Student: The target is the ATP synthase epsilon chain from Elusimicrobiota: MSKKLTLNLITPEKQLISNREADMVVLPALLGEMGILPGHIKTIVQLGMGSLRYKNDGKEEEFAVLGGFAEVLHNVVNVFAEGADLADEIDEEVEKQKIKAVKESLSRKDADIDFELAEIEIKQAIARMKVKKRHM

The starting minibinder is: MISPDDFEFLDEKDFELGDRRFRQRAYEVPRARFDDLLDALAEDPDVILIHGLNADEDEPIITVVIQENL

Predicted structure:
């Protein structure tokens, strides 16, 4: 009998995954994709923006994760994401329009523009599109 | 099914943490083969971690670190 992980995916707004069994969880760690398997020691993983995916009995589910961290302990993987989107539900055209809107705001050279927030919004949209393209 | 032994071996170190012992090995792996390697290693009961370092689109070869129980 193969061991299983328990996966939870939590955002500030809601819990997207609750106590889901997984054979392996792939996390978008800062230095590259990290596959967690049963038996891993206690660790905390800082997350970038990218693909979170897991397989259970041959079925795979994939999310875009927009930063945060994961806690691995006793075969439980708790992902605390700044934001997360189911890959199937990402709309590339919506993300392209978000990028366009942010770039339009930047071109106005308004003193009220938060350049750091604008950069984050562009990175988030790009990350979502990359996950969608990988998923397709 | 592919295996780490299909790729160029870089390094191996054994570690102890508490009463657990594990082995870390590193390999050079084409970025295009990483997902296949993940799938294959998910079947290995001794593998506990697979980490693809610096796996961006501009790096055709990445370093993959694999940790195993001893």
């Amino acid at each position: 009998m193969s061991k299983k992980l328990t996966l939870n995916l939590i955002t500030p707004e809601k819990q997207l995954i609750s106590n889901r069994e997984a054979d392996m969880v792939v996390l978008p760690a800062l230095l590259g994709e990290m596959g967690i398997l049963p038996g891993h020691i206690k660790t905390i993983v800082q997350l970038g923006m990218g693909s979170l995916r897991y397989k259970n009995d041959g079925k795979e589910e994939e999310f875009a994760v927009l930063g945060g961290f994961a806690e691995v302990l006793h075969n439980v993987v708790n992902v605390f994401a700044e934001g997360a989107d189911l890959a199937d539900e990402i709309d590339e055209e919506v993300e392209k329009q978000k990028i366009k809107a942010v770039k339009e705001s930047l071109s106005r050279k308004d003193a009220d523009i938060d350049f750091e927030l604008a950069e984050i919004e562009i990175k988030q949209a790009i990350a979502r599109m990359k996950v969608k393209k990988r998923h397709m | 099914m592919i295996s780490p032994d299909d790729f160029e071996f870089l390094d191996e170190k054994d570690f102890e943490l508490g009463d657990r012992r594990f082995r870390q090995r590193a390999y050079e792996v084409p970025r295009a083969r990483f997902d296949d390697l993940l799938d294959a290693l998910a079947e290995d009961p001794d593998v506990i971690l697979i980490h693809g370092l610096n796996a961006d689109e501009d790096e055709p070869i990445i370093t993959v670190v694999i940790q195993e129980n001893l």

Tutor: Nothing here comes from an assay; every structure and every effect on binding is a model's prediction.

Student: Would the D35F+I48F variant be preferred over the starting design for engaging the target?

Tutor: No, it is predicted to bind far worse, with no reliable placement on the target. In the binder's helix, D35 forms salt bridges with target R53 and R134, which phenylalanine cannot make. On the binder's third strand, I48 pairs its backbone with target L37 and rests against G39 and H40, where a ring may be too bulky. Either mutation could be responsible.

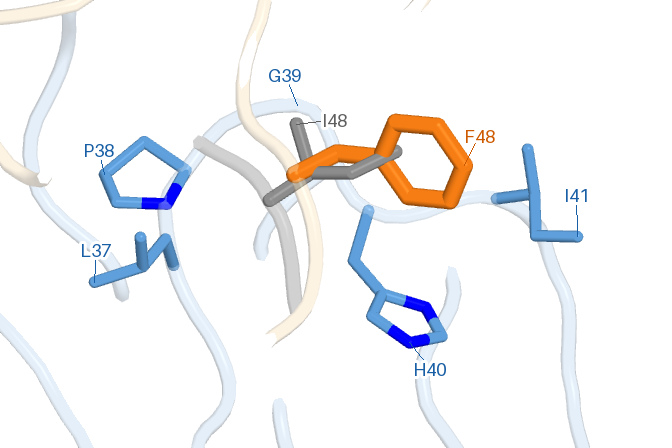
I48F near target L37, G39 and H40, with the old side chain gray, the new one orange and target residues blue. The close-ups each come from a single predicted structure, whose polar contacts are dashed; the text follows the consensus of the predictions, so the two can differ.

Student: Give me a call on R20F+L53W: keep, cut, or indifferent?

Tutor: Cut; predicted binding worsens, and the arrangement of the complex becomes uncertain. R20, on the binder's second strand, hydrogen-bonds to the backbone of target G39 and leans on I41. Phenylalanine cannot supply that bond. Binder L53 only grazes target L31, and tryptophan may not fit there.

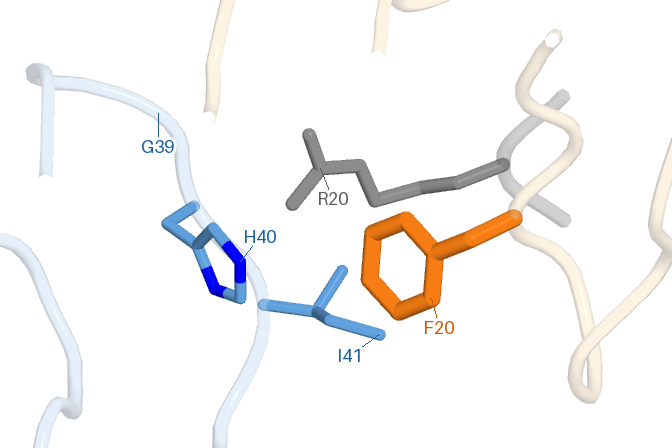
R20F beside target G39, H40 and I41.

Student: Which direction does binding move with L17D+L38M?

Tutor: Sharply upward in the prediction, so this becomes the working design. At binder helix position 38, leucine lies against target M24, whereas methionine reaches V26. Its flexible chain may suit that hydrophobic surface better. On the first strand, D17 keeps little of leucine's contact with target I41, and binder R20 also leaves I41. Those losses don't explain a gain, and the credit cannot be divided.

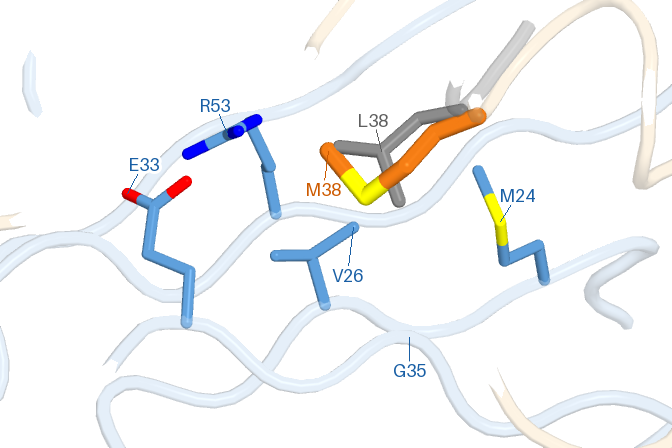
L38M with target M24, V26 and their neighbours.

Student: Does the D17F+H51L variant retain less affinity than the working design?

Tutor: Yes, far less is predicted. Binder F17 restores contact with target I41. On the third strand, L51 still meets target G32 and M34 but lacks histidine's hydrogen bond to the G32 backbone. Binder L53 and A55 also gain contact with target L31 and E33, so more touching need not mean a better design.

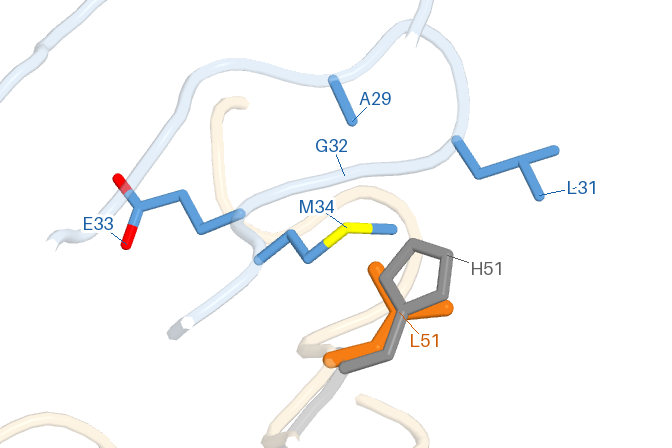
H51L next to target G32, E33 and M34.

Student: Compare I48V+H51M with the working design: which binds more tightly?

Tutor: Neither; their predicted binding is about equal, and the working design stays. Binder V48 preserves the backbone pairing with target L37 and the contacts with G39 and H40. M51 sits against target G32 and M34 without histidine's hydrogen bond. That bond may be dispensable, unless valine offsets its loss.

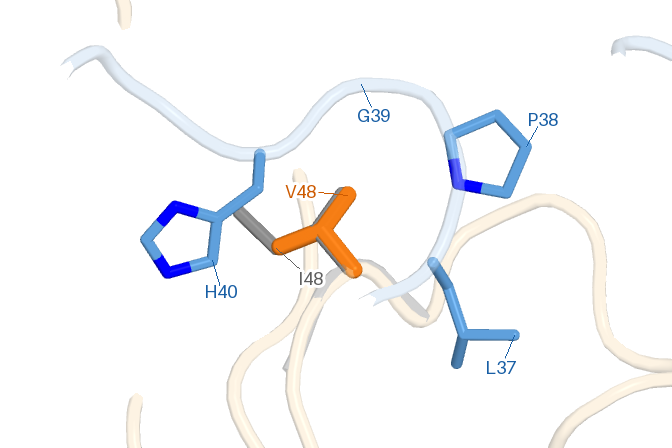
I48V alongside target L37, P38, G39 and H40.

Student: Characterise the effect of D17L+D56E on binding.

Tutor: Strongly unfavourable, as modelled. Binder L17 regains its hold on target I41, while loop position 56 has no lasting target contact with either acid. The contacts don't explain the drop. Like D17F, this swaps aspartate for a hydrophobic residue, hinting that the charge is useful, though both changes have companions.

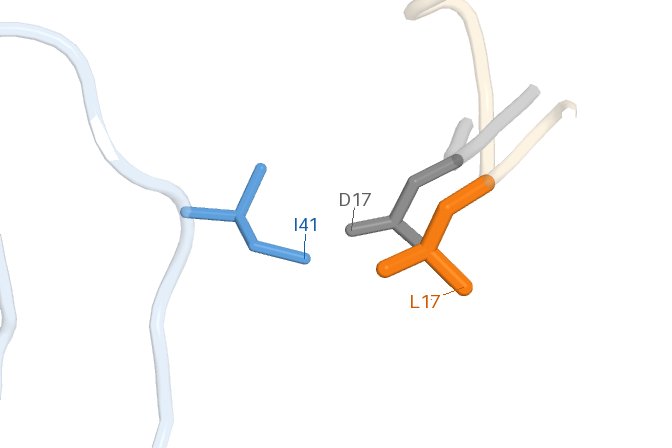
D17L near target I41.

Student: Would M38F+N54T be preferred over the working design?

Tutor: No, the working design is expected to bind far better, and the variant finds no dependable binding position. A rigid ring may not fit where binder M38 meets target V26. Binder N54, in a loop, has a backbone hydrogen bond with target L31, and branched threonine could distort that stretch.

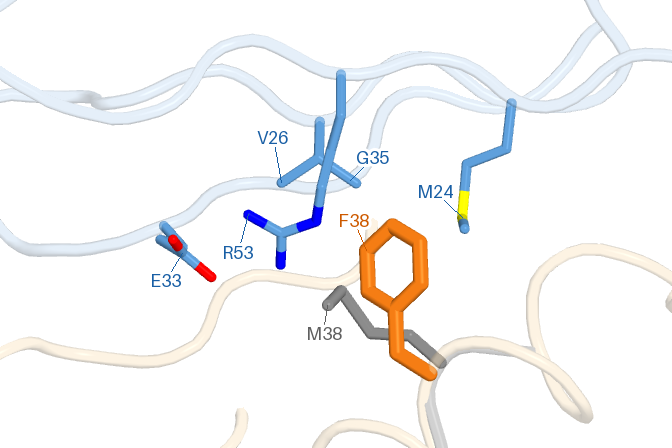
M38F near target M24 and V26, with the variant laid onto the earlier design's pose.

Student: Keep, cut, or indifferent on L41F+H51N?

Tutor: Cut; computed binding falls steeply. Binder helix residue L41 has no persistent target contact, and phenylalanine just brushes target L37. The smaller N51 loses the hydrogen bond to target G32 and only skims E33 and M34, although binder A55 picks up contact with E33. Thinner coverage of M34 is a plausible cost, but F41 might also disturb the binder's own core.

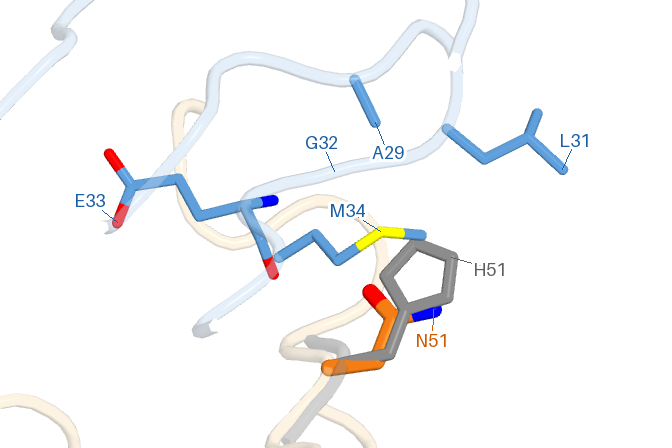
H51N beside target G32, E33 and M34.

Student: Which way does binding move with R20S+D35W?

Tutor: Downward, the model predicts. Binder S20 loses arginine's hydrogen bond to target G39. W35 hydrogen-bonds to target E33 and spreads over S51, R53 and R134, removing a like-charge encounter with E33 but also the salt bridge to R53. That broader contact apparently fails to repay what the pair gives up.

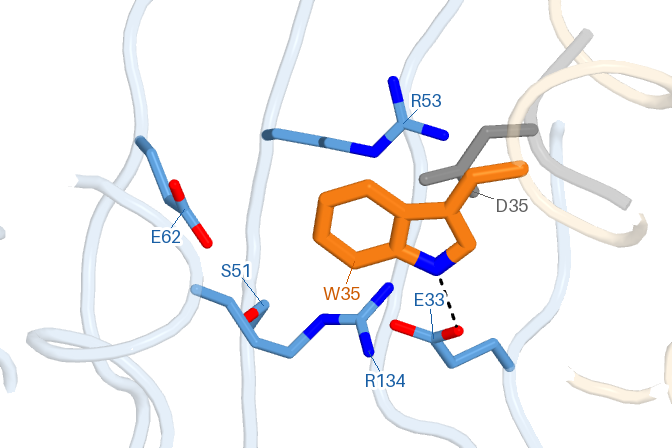
D35W among target E33, S51, R53 and R134.

Student: Does I48V+L49A retain less affinity than the working design?

Tutor: No, it is predicted to hold more, and it becomes the working design. Binder V48 keeps isoleucine's contacts. Next along the strand, L49 presses against target M34 and H40, whereas alanine only lightly meets G35, L37 and H40. Binder H51 also loses its bond to target G32. Lost contacts don't explain the improvement, but smaller side chains may let the paired strands settle more comfortably.

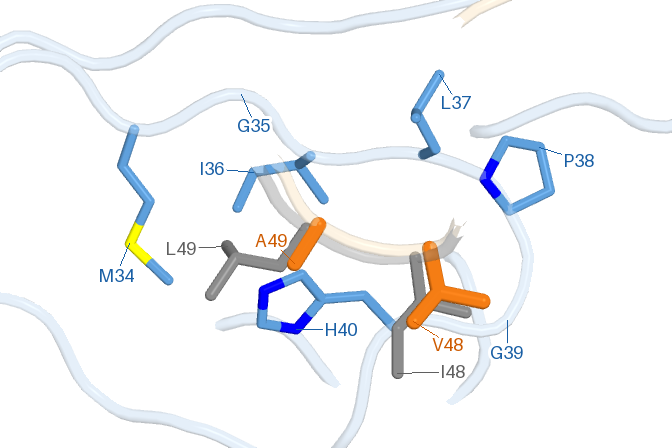
I48V+L49A along the target stretch from M34 to H40.

Student: Which binds more tightly, M1P+H51M or the working design?

Tutor: The working design, by prediction. Binder position 1 stays clear of the target with either residue, and M51 lies against target M34 just as histidine does. The contacts leave the decline unexplained. H51M was tolerated in an earlier variant, so the new background or the proline may matter.

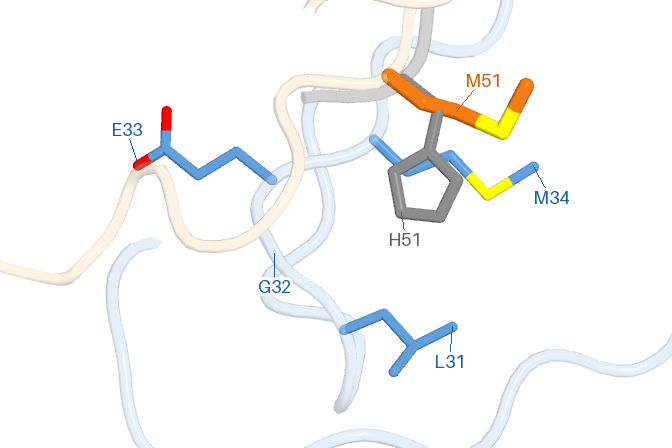
H51M near target L31, G32, E33 and M34.

Student: What is the effect of F34Y+H51M?

Tutor: Unfavourable; modelled binding suffers. In the binder's helix, F34 hardly reaches target E33, while tyrosine hydrogen-bonds to it, and binder D35 no longer sits close to that like charge. Both changes look helpful, and M51 still meets target M34. With H51M shared by successive losing variants, histidine seems preferable in this background, though it is never changed alone.

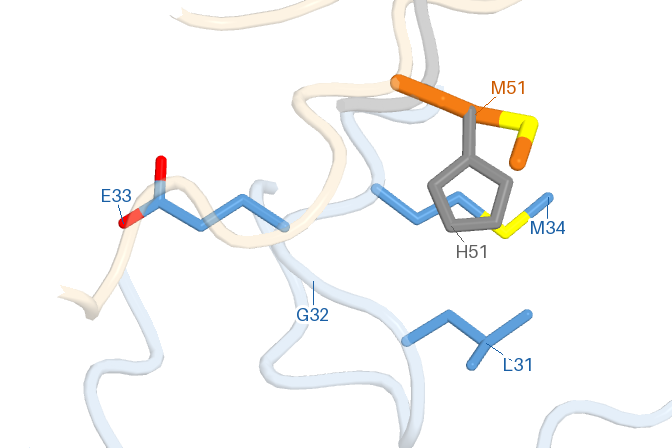
H51M with target M34 and the preceding residues L31 to E33.

Student: Would D35N+A42M be preferred over the working design?

Tutor: No; neither is predicted to bind better, so the working design stands. Binder N35 gives up the salt bridges to target R53 and R134, but also ends the repulsion from E33. Further along the helix, M42 extends alanine's contact with target M24 to D23 and K55. Gains and losses may cancel, or both changes may matter little.

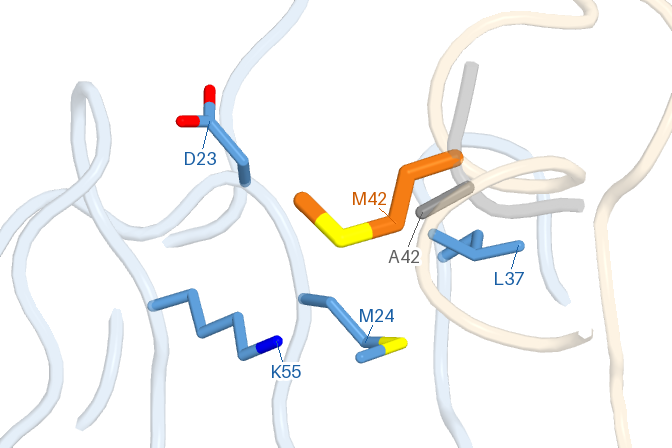
A42M beside target D23, M24 and K55.

Student: Your call on F22I+A49L: keep, cut, or indifferent?

Tutor: Cut; expected binding worsens. On the binder's second strand, F22 covers target I41, which isoleucine scarcely reaches, although binder R20 moves against it. L49 recovers its contacts with target M34 and H40, and binder H51 bonds to target G32 again. This fits a preference for alanine at 49, but losing the ring at 22 could also account for it.

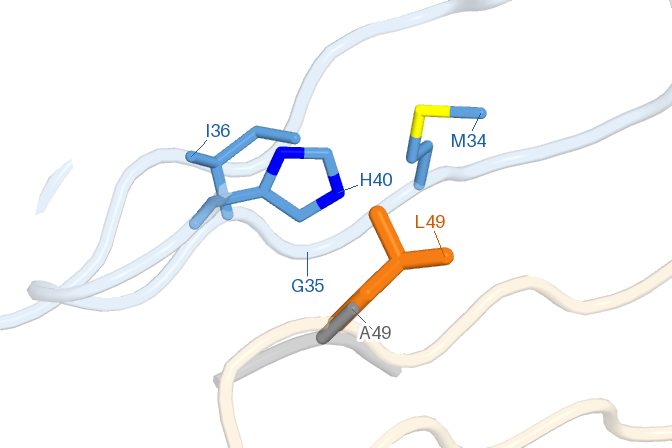
A49L near target M34, G35, I36 and H40.

Student: In which direction does F15I+R20E move binding?

Tutor: Downward, as computed. On the binder's first strand, I15 loses phenylalanine's faint contact with target I41. Binder D17, which rests on I41 in the current working design, also lets go. E20 lies against I41 but cannot donate arginine's hydrogen bond to target G39, a backbone that binder N69 now bonds to instead. Every replacement of R20 has accompanied a decline, suggesting that a long donor suits this spot.

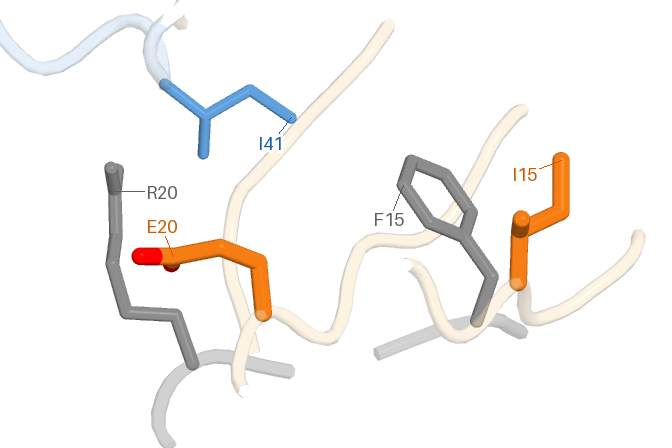
F15I+R20E around target I41, with the old binder laid onto the new pose.

Student: Does D17V+V48H retain less affinity than the working design?

Tutor: Yes, predicted affinity is much lower. Binder V17 touches target I41 as aspartate does, and H48 retains the backbone pairing with target L37 and the contacts with G39 and H40. The contacts offer no explanation. Still, the result echoes earlier losses with a hydrophobic residue at 17 or a ring at 48.

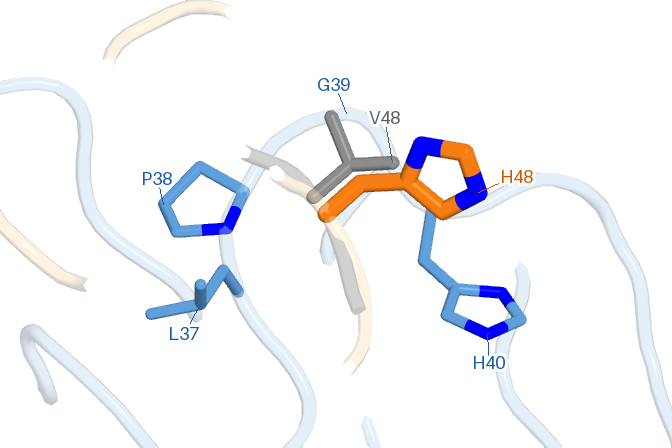
V48H against target L37, P38, G39 and H40.

Student: Between M38Q+D56N and the working design, which binds more tightly?

Tutor: The working design is predicted to. Binder Q38 leaves target V26 for M24, putting a polar amide against a hydrophobic side chain. Binder D35 loses its salt bridge to target R53, while binder F34 gains contact with target E33. N56 only grazes target A29 and G32. The pattern is consistent with methionine's reach to V26 being useful.

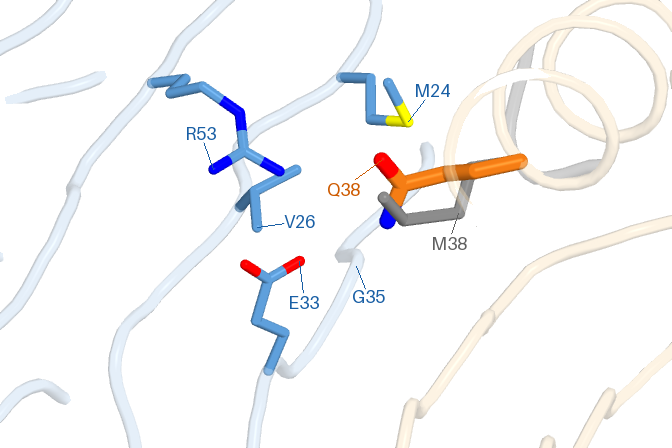
M38Q near target M24, V26 and R53.

Student: How would you characterise the effect of D36E+N54P?

Tutor: Favourable; predicted binding improves, and both mutations are carried forward. Binder helix position 36 has no stable target contact with either acid. Proline lacks a backbone NH, and P54 gives up asparagine's backbone bond to target L31, only brushing L31 and G32. Binder A55 takes over backbone bonding to L31, and binder L53 settles against that residue. Proline may hold the loop in a suitable shape, though E36 could contribute indirectly.

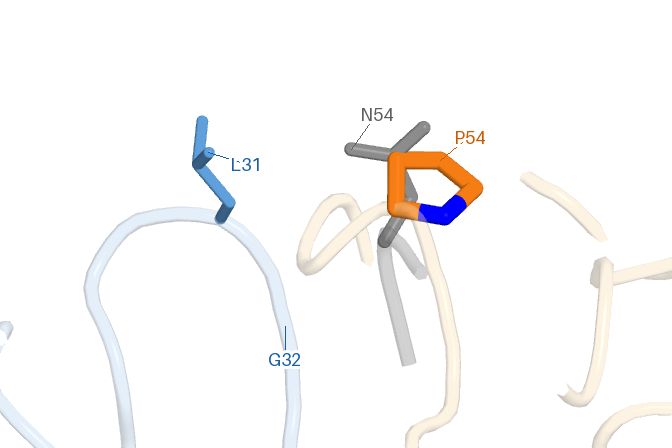
N54P beside target L31 and G32.

Student: Which design is best overall?

Tutor: The one carrying L17D+D36E+L38M+I48V+L49A+N54P. It is predicted to bind far better than the start, with a confidently modelled interface. Its sequence is: MISPDDFEFLDEKDFEDGDRRFRQRAYEVPRARFDELMDALAEDPDVVAIHGLPADEDEPIITVVIQENL

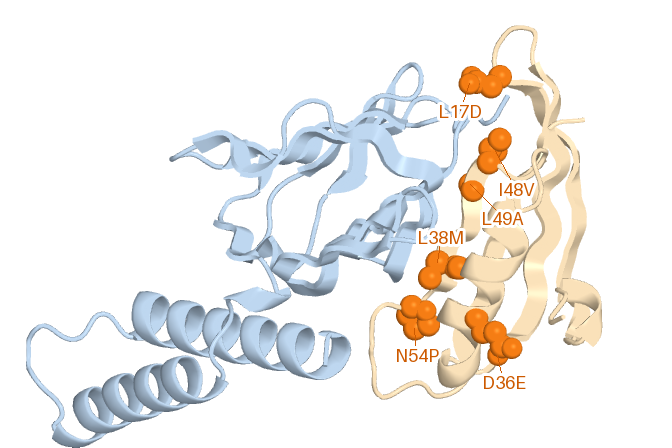
The final complex, with the target pale blue, the binder pale orange and side chains that differ from the start as orange spheres.

Student: What does this target want from a binder?

Tutor: The predictions favor a strand that pairs with the target's backbone: binder V48, I50 and G52 bond to target L37, G35 and E33, and A55 continues the pairing at L31. Along it, they favor a modest aliphatic residue at 48, alanine at 49, and proline in the loop at 54. Binder V47 and I50 give hydrophobic cover to target L37, while H51 meets target M34 and, in the final design, hydrogen-bonds to H40.

On the binder's helix, they favor flexible, hydrophobic methionine at 38 against target V26, with A42 beside M24. Binder acids D35, D39 and E57 meet the target's basic R53 and R134, K55, and K130 respectively, although N35 is tolerated alongside M42. Near target G39 and I41, the favored binder residues are aspartate at 17, arginine at 20 as a hydrogen-bond donor, and phenylalanine at 22.

Since mutations always come in pairs, each single preference is an inference. With that caution, the predictions argue against aromatic rings at binder positions 35, 38 and 48, hydrophobic residues at 17, replacing R20, and adding bulk merely to touch more of the target.